Q: An asparagine lies among aromatic and aliphatic side chains on a strand of our target, TonB from Pedobacter.

The target is: MKKLMIFGCLTAATLFACTNTDKPKEPVSSDTMTVTEKIPEPITKDTSKVYDFVALDSQPSFPGGTHGFYEYLRTNLKYPPMAIKNNTEGKVYVSFVVETDGSLSDIKIDRKLGAGTDEEAVRVLKKSPKWIPGKYKGEVVRTKFNIPISFTLTDKKA

The starting design, a helical minibinder, is: SLREELLSVLGRAIYFMGEDVRMADEYADWLEELLEDLGEDGKEYRELRRALKEVKPYFKEYLRTGDPRVLRIIMRYRRRIRRIRRKLAAQ

Modelled complex:
Amino acid sequence: MKKLMIFGCLTAATLFACTNTDKPKEPVSSDTMTVTEKIPEPITKDTSKVYDFVALDSQPSFPGGTHGFYEYLRTNLKYPPMAIKNNTEGKVYVSFVVETDGSLSDIKIDRKLGAGTDEEAVRVLKKSPKWIPGKYKGEVVRTKFNIPISFTLTDKKA
Amino acid sequence: SLREELLSVLGRAIYFMGEDVRMADEYADWLEELLEDLGEDGKEYRELRRALKEVKPYFKEYLRTGDPRVLRIIMRYRRRIRRIRRKLAAQ
Repeated sequence: MKKLMIFGCLTAATLFACTNTDKPKEPVSSDTMTVTEKIPEPITKDTSKVYDFVALDSQPSFPGGTHGFYEYLRTNLKYPPMAIKNNTEGKVYVSFVVETDGSLSDIKIDRKLGAGTDEEAVRVLKKSPKWIPGKYKGEVVRTKFNIPISFTLTDKKA
Repeated sequence: SLREELLSVLGRAIYFMGEDVRMADEYADWLEELLEDLGEDGKEYRELRRALKEVKPYFKEYLRTGDPRVLRIIMRYRRRIRRIRRKLAAQ
């Protein structure tokens, strides 16, 4: 049995490549074009508008993405005593608005599980760190988000 | 409304089919519950139920194996489901 570990120390740390940024500067041959400024359509200040995320430039997300959110849940979700007593397992389906500042609002339970789990899902979302808001056409917008929150009796399986 | 919830959850499922198959499977479960509650029999709703039923075994197979051929099948369903969502949203 020959496990020959040839350890070649190949450190290719070239941190000082000259800053040879290929910046192709497109020459602008002329800026003499007459631009008639279009009067922008007055967008009613509909701060209540909530975007469907399908056409967003970037989706709202928890810091660290899906993994970060489930890590947050693992460390912060408290299994309700009644749910432990009843062996209640399942999912609480929630929706909310990710605000332009990353806070969560309008938290709604779309499908209940019971035994205190619904209230716990709301509590943990209310204590959430700020999310990264979604963008539409380069602008930060309010976006609806929907997510399942799972309650699983991990100690029961250990 | 249930229809608005369906469209919103469907958009999330489509997104996660391209990003995180485990999450896509979770959203597919939610969609099946919504479709049952909604009870619609329209052509697009029947097509959606069929597509979800057909793709879910591939979610589980991909999570078990990591097989890129299975992922390519999932991505074909993603395009089909996206088309269905567009039709539903236009109604």

How are substitutions in the binder judged?

A: Each round is compared with the incumbent, the best design so far. All structures and binding effects are model predictions, untested by any assay.

Q: How does the M23N, Y27H variant bind compared with the starting design?

A: Far more weakly, the model predicts, with no reliable pose. In the binder's second helix, Met23 rests on target Thr66 and Tyr70, while Tyr27 covers Asn146, Ile147 and Pro148 and hydrogen-bonds to the Asn146 backbone. Smaller, more polar replacements probably suit this patch poorly, though neither is tested alone.

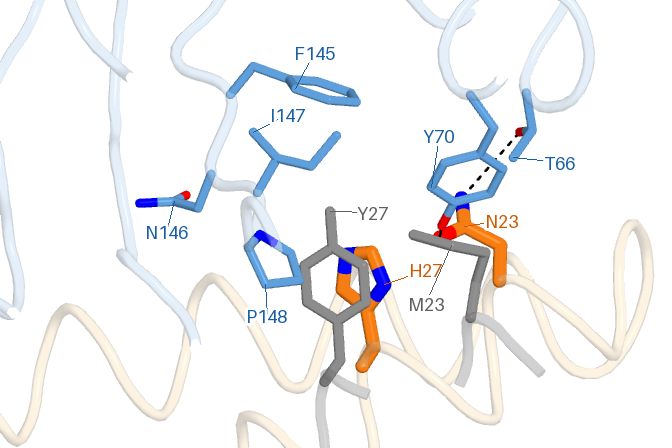
Y27H and M23N near target Tyr70, Asn146 and Pro148, with old side chains gray, new ones orange and target residues blue. Only one of the repeated predictions is pictured each time, with dashes for its possible hydrogen bonds; a bond that most other predictions lack is treated as absent in the text.

Q: Is S8R, in the first helix, worth pursuing?

A: No, predicted binding is worse. Ser8 hydrogen-bonds to target Asn146. Arginine gives up that bond and lies against target Lys144, whose positive charge probably repels it.

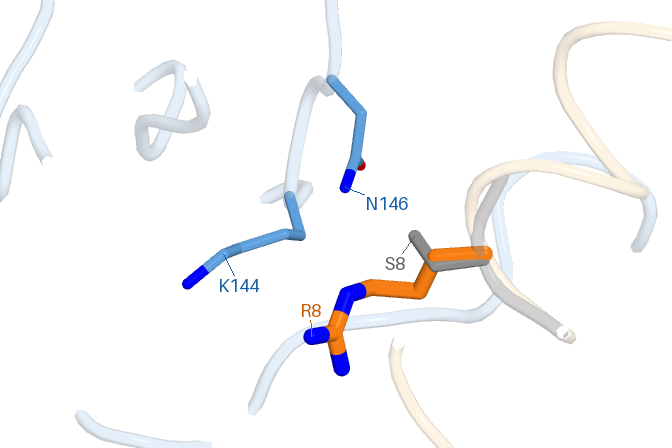
S8R near target Lys144 and Asn146, with the old binder overlaid on the new pose.

Q: Does binding rise after W30S with E33W?

A: No, computed binding falls steeply, and the pose is uncertain. The binder's Trp30 spans target Tyr93, Asp110 and Asn146 through Pro148, while Glu33 hydrogen-bonds to Tyr93 and forms a salt bridge with Arg111. A tryptophan one turn along seemingly cannot make up for both losses.

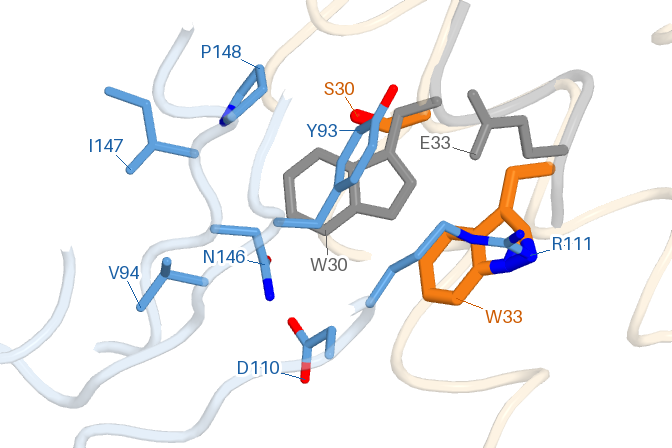
W30S and E33W near target Tyr93, Arg111 and Pro148.

Q: Is V9Q with E33K likely to be harmful?

A: Yes, it likely weakens binding. Val9 only grazes target Asn146; glutamine hydrogen-bonds to it, but binder Ser8 loses its own bond there. Lys33 still touches target Tyr93 and Arg111, without the hydrogen bond or salt bridge. Charge reversal is a plausible cause, though not isolated.

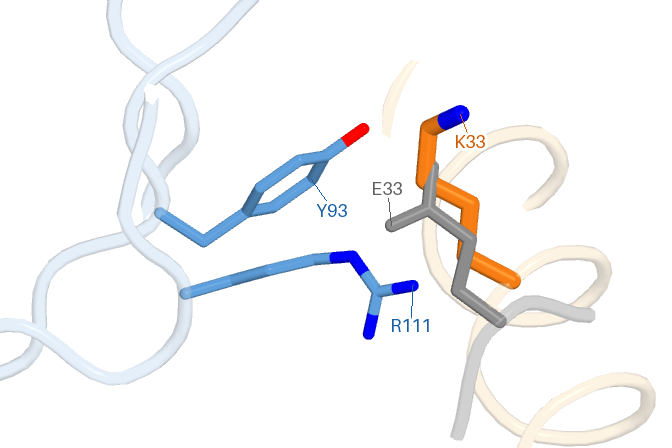
E33K beside target Tyr93 and Arg111.

Q: Would E33V with D37N be worth keeping?

A: No, modelled binding declines. Both second-helix acids pair with target Arg111, which their neutral replacements hardly reach, and the bond to Tyr93 goes too. That arginine appears to favor an acidic partner.

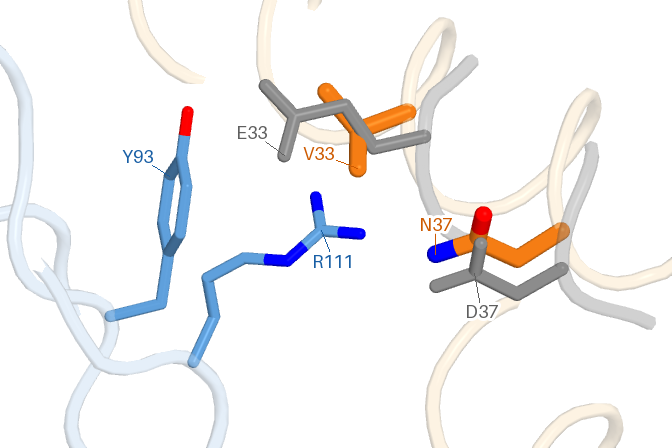
E33V and D37N near target Tyr93 and Arg111.

Q: How does the M23Q, Y27D variant compare with the incumbent?

A: It is predicted to bind far more weakly, and cannot be placed with confidence. Again, polar groups replace the side chains covering target Tyr70, Ile147 and Pro148, and burying them is probably costly.

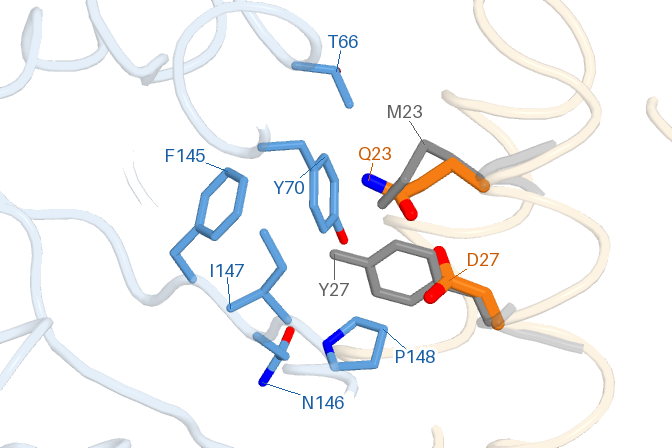
M23Q and Y27D near target Tyr70, Ile147 and Pro148, with the variant overlaid on the earlier pose.

Q: Is Y27M alone worth pursuing?

A: Yes, it is expected to bind better and becomes the incumbent. Methionine gives up tyrosine's backbone hydrogen bond and Ile147 contact but stays against target Asn146 and Pro148. Binder Met23 trades Thr66 for Pro148, and Leu34 reaches target Arg111 as Glu33's salt bridge lapses. A flexible, nonpolar side chain may let the helix settle more snugly.

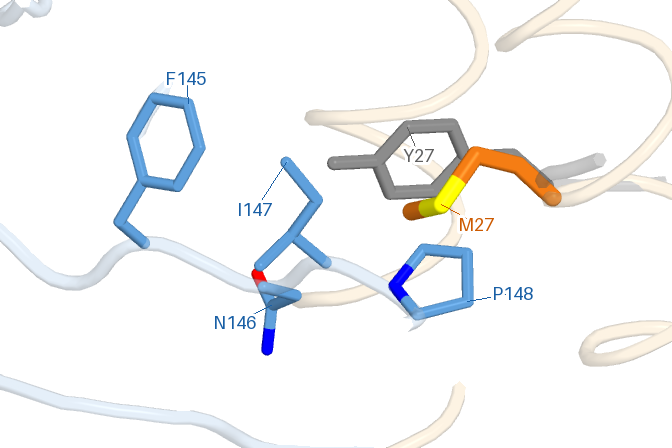
Y27M beside target Asn146, Ile147 and Pro148.

Q: Does binding rise after S8R on this new background?

A: No, it drops sharply in the prediction. Arginine again swaps the bond to target Asn146 for a place near positive Lys144. Despite some new contacts elsewhere, binder Met23 also leaves target Tyr70 and Pro148, suggesting a wider disturbance.

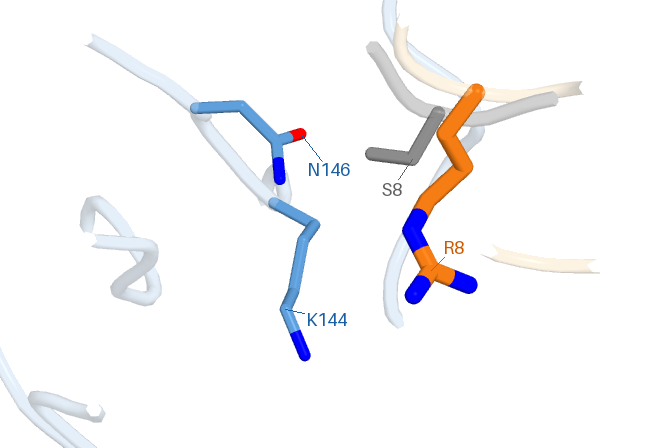
S8R near target Lys144 and Asn146.

Q: Is E5Q with E26K likely to be harmful?

A: No, it likely helps binding, and both are carried forward. In the first helix, Gln5 keeps Glu5's contact with target Asp110 without the like charge. In the second, Glu26 touches target Lys91 and hydrogen-bonds to Ser150, whereas Lys26 lies along Lys91 and Pro148. The pose shifts, restoring Glu33's salt bridge. Relieved repulsion at Asp110 could explain the gain, but neither substitution can take sole credit.

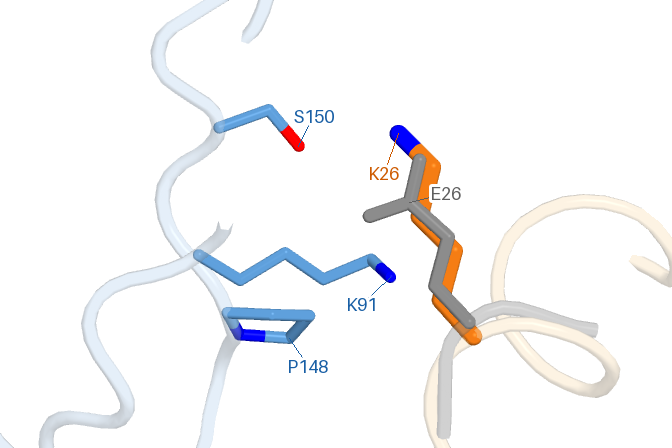
E26K near target Lys91, Pro148 and Ser150.

Q: Would R12V be worth keeping?

A: Yes, predicted binding improves, so it joins the incumbent. Arg12, in the first helix, hydrogen-bonds to target Gln59 and the Lys144 backbone. Valine forfeits those bonds, keeps contact with Phe145 and Asn146, and adds Phe53. A compact hydrophobic group seems to suit these rings better than a long, charged one.

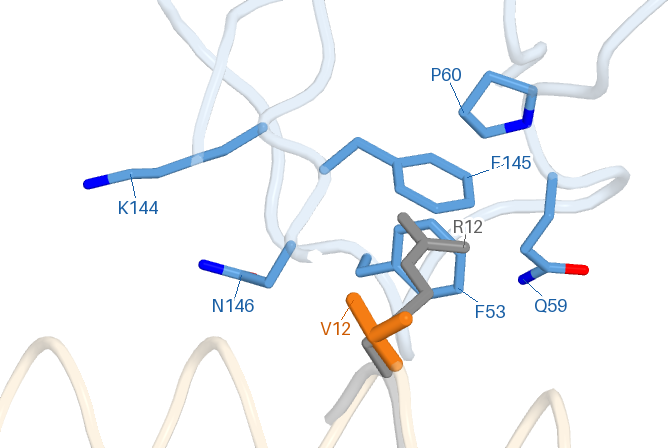
R12V among target Phe53, Gln59, Lys144, Phe145 and Asn146.

Q: How does the D20L, D29E variant compare?

A: Its computed binding is weaker. The binder's loop residue Asp20 sits against target Thr66 and Tyr70, hydrogen-bonding to the latter; leucine merely brushes Thr66 and His67. Glu29 preserves Asp29's salt bridge with target Lys91, so suspicion falls on the loop.

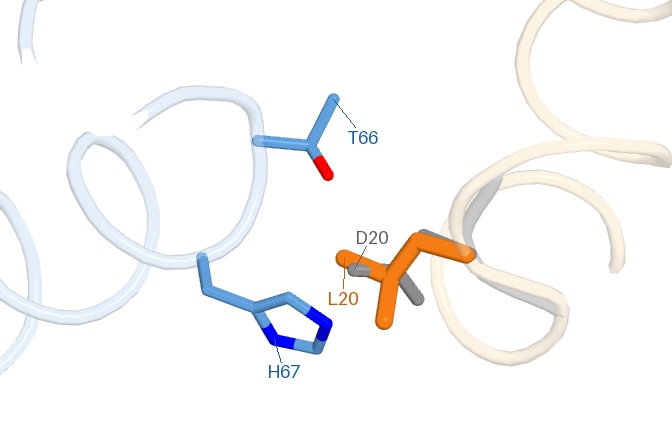
D20L near target Thr66 and His67, with the old binder overlaid on the new pose.

Q: Is G11I with W30Y worth pursuing?

A: No, the model expects far worse binding and finds no dependable pose. Gly11, in the first helix, lies just off target Phe53 and Val54, where isoleucine may not fit. Tyrosine also offers less surface than Trp30. Either could be responsible.

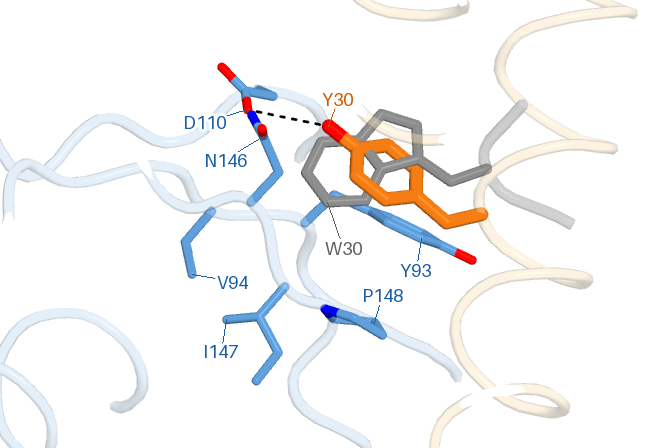
W30Y near target Tyr93, Asp110, Ile147 and Pro148.

Q: Does binding rise after G11F alone?

A: No, predicted binding plunges, leaving the pose unresolved. Glycine's lack of a side chain probably lets the helix approach target Phe53 and Val54, and a ring would obstruct that.

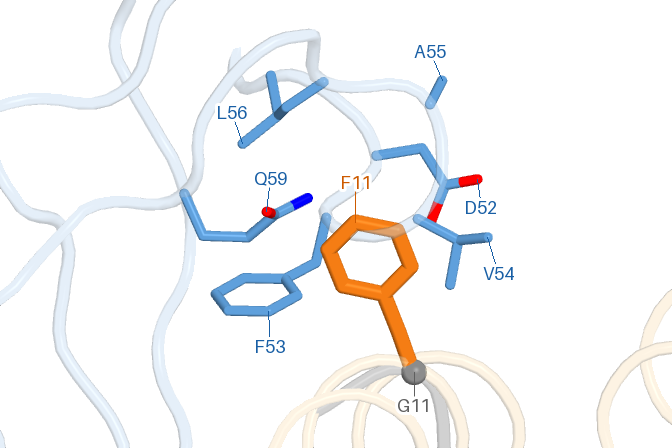
G11F near target Phe53 and Val54, with the variant overlaid on the earlier pose.

Q: Is D20L by itself likely to be harmful?

A: Yes, it likely lowers binding. Leucine touches target Tyr70 but cannot hydrogen-bond to it, and loses Thr66. A new bond from binder Gln5 to target Asp110 apparently fails to compensate. Both leucine variants suggest that this loop position prefers a polar group.

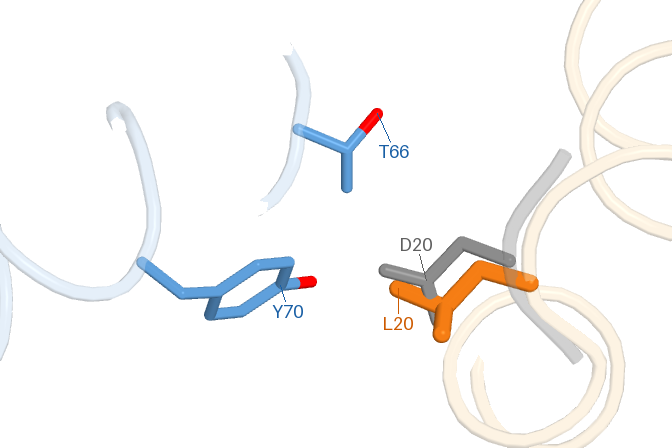
D20L beside target Thr66 and Tyr70.

Q: Would W30M be worth keeping?

A: No, modelled binding declines greatly. Methionine retains only target Tyr93, losing Asp110 and the stretch from Asn146 to Pro148. Being nonpolar seems insufficient here without tryptophan's breadth.

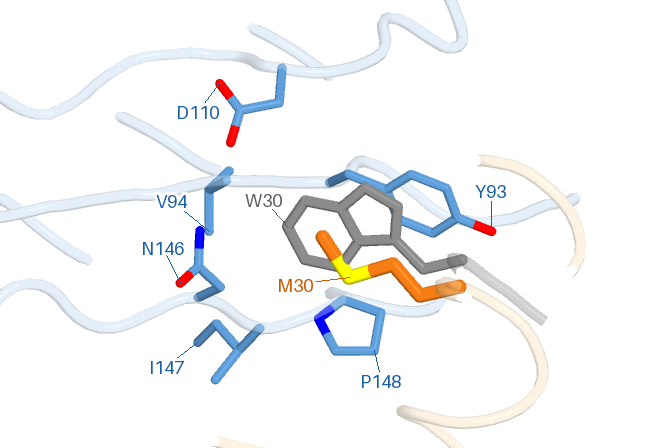
W30M near target Tyr93, Asp110, Asn146 and Pro148.

Q: How does the F16H, K26E variant compare?

A: It is predicted to bind more weakly. The first helix's Phe16 leans on target Phe145, which histidine scarcely meets. Lys26 by now hydrogen-bonds to target Ser150 and touches Pro148 and Lys91; glutamate keeps only Lys91. Lost packing may outweigh the more complementary charge, but the two substitutions cannot be separated.

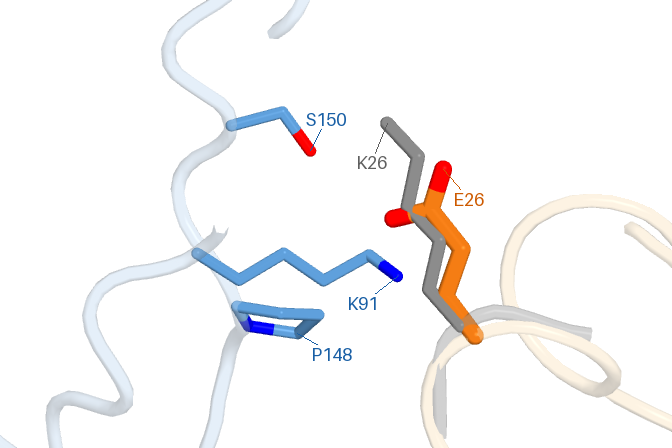
K26E near target Lys91, Pro148 and Ser150.

Q: Which design comes out best?

A: The one carrying E5Q, R12V, E26K and Y27M. Its predicted binding is far better than the starting design's, with a confidently modelled interface.

Its sequence is: SLREQLLSVLGVAIYFMGEDVRMADKMADWLEELLEDLGEDGKEYRELRRALKEVKPYFKEYLRTGDPRVLRIIMRYRRRIRRIRRKLAAQ

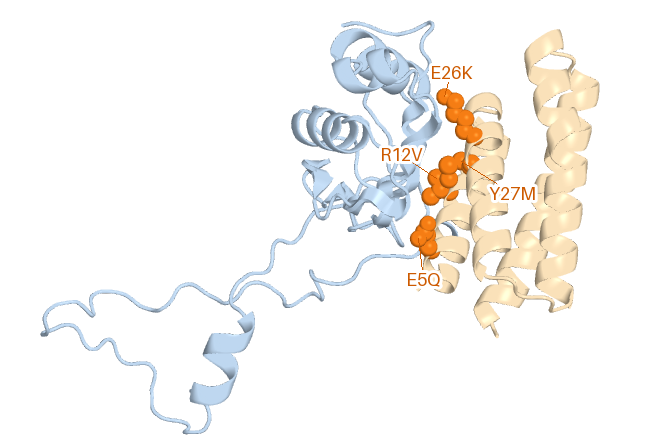
The final complex, with the target pale blue, the binder pale orange and side chains that differ from the start as orange spheres.

Q: What does this target want from a binder?

A: The predictions favor a nonpolar center. The binder's Trp30 bridges target Tyr93 and the strand around Ile147, while Met23 and Met27 cover Pro148. Val12 and Phe16 meet target Phe145, Val12 and Tyr15 meet Phe53, and Gly11 leaves room for a close approach.

Around that center, they favor small, polar Ser8 for target Asn146, Asp20 for Tyr70, and acids at binder positions 29 and 33 for Lys91 and Arg111. Neutral Gln5 beside target Asp110 and Lys26 along Pro148 are favored as a pair. Binder Arg85 keeps its salt bridge to target Asp52, though no round probes it.

They argue against bulk at binder position 11, arginine at 8, leucine at 20 and anything smaller than tryptophan at 30. Making 23 and 27 polar together, or stripping away the acids facing target Arg111, also fares poorly.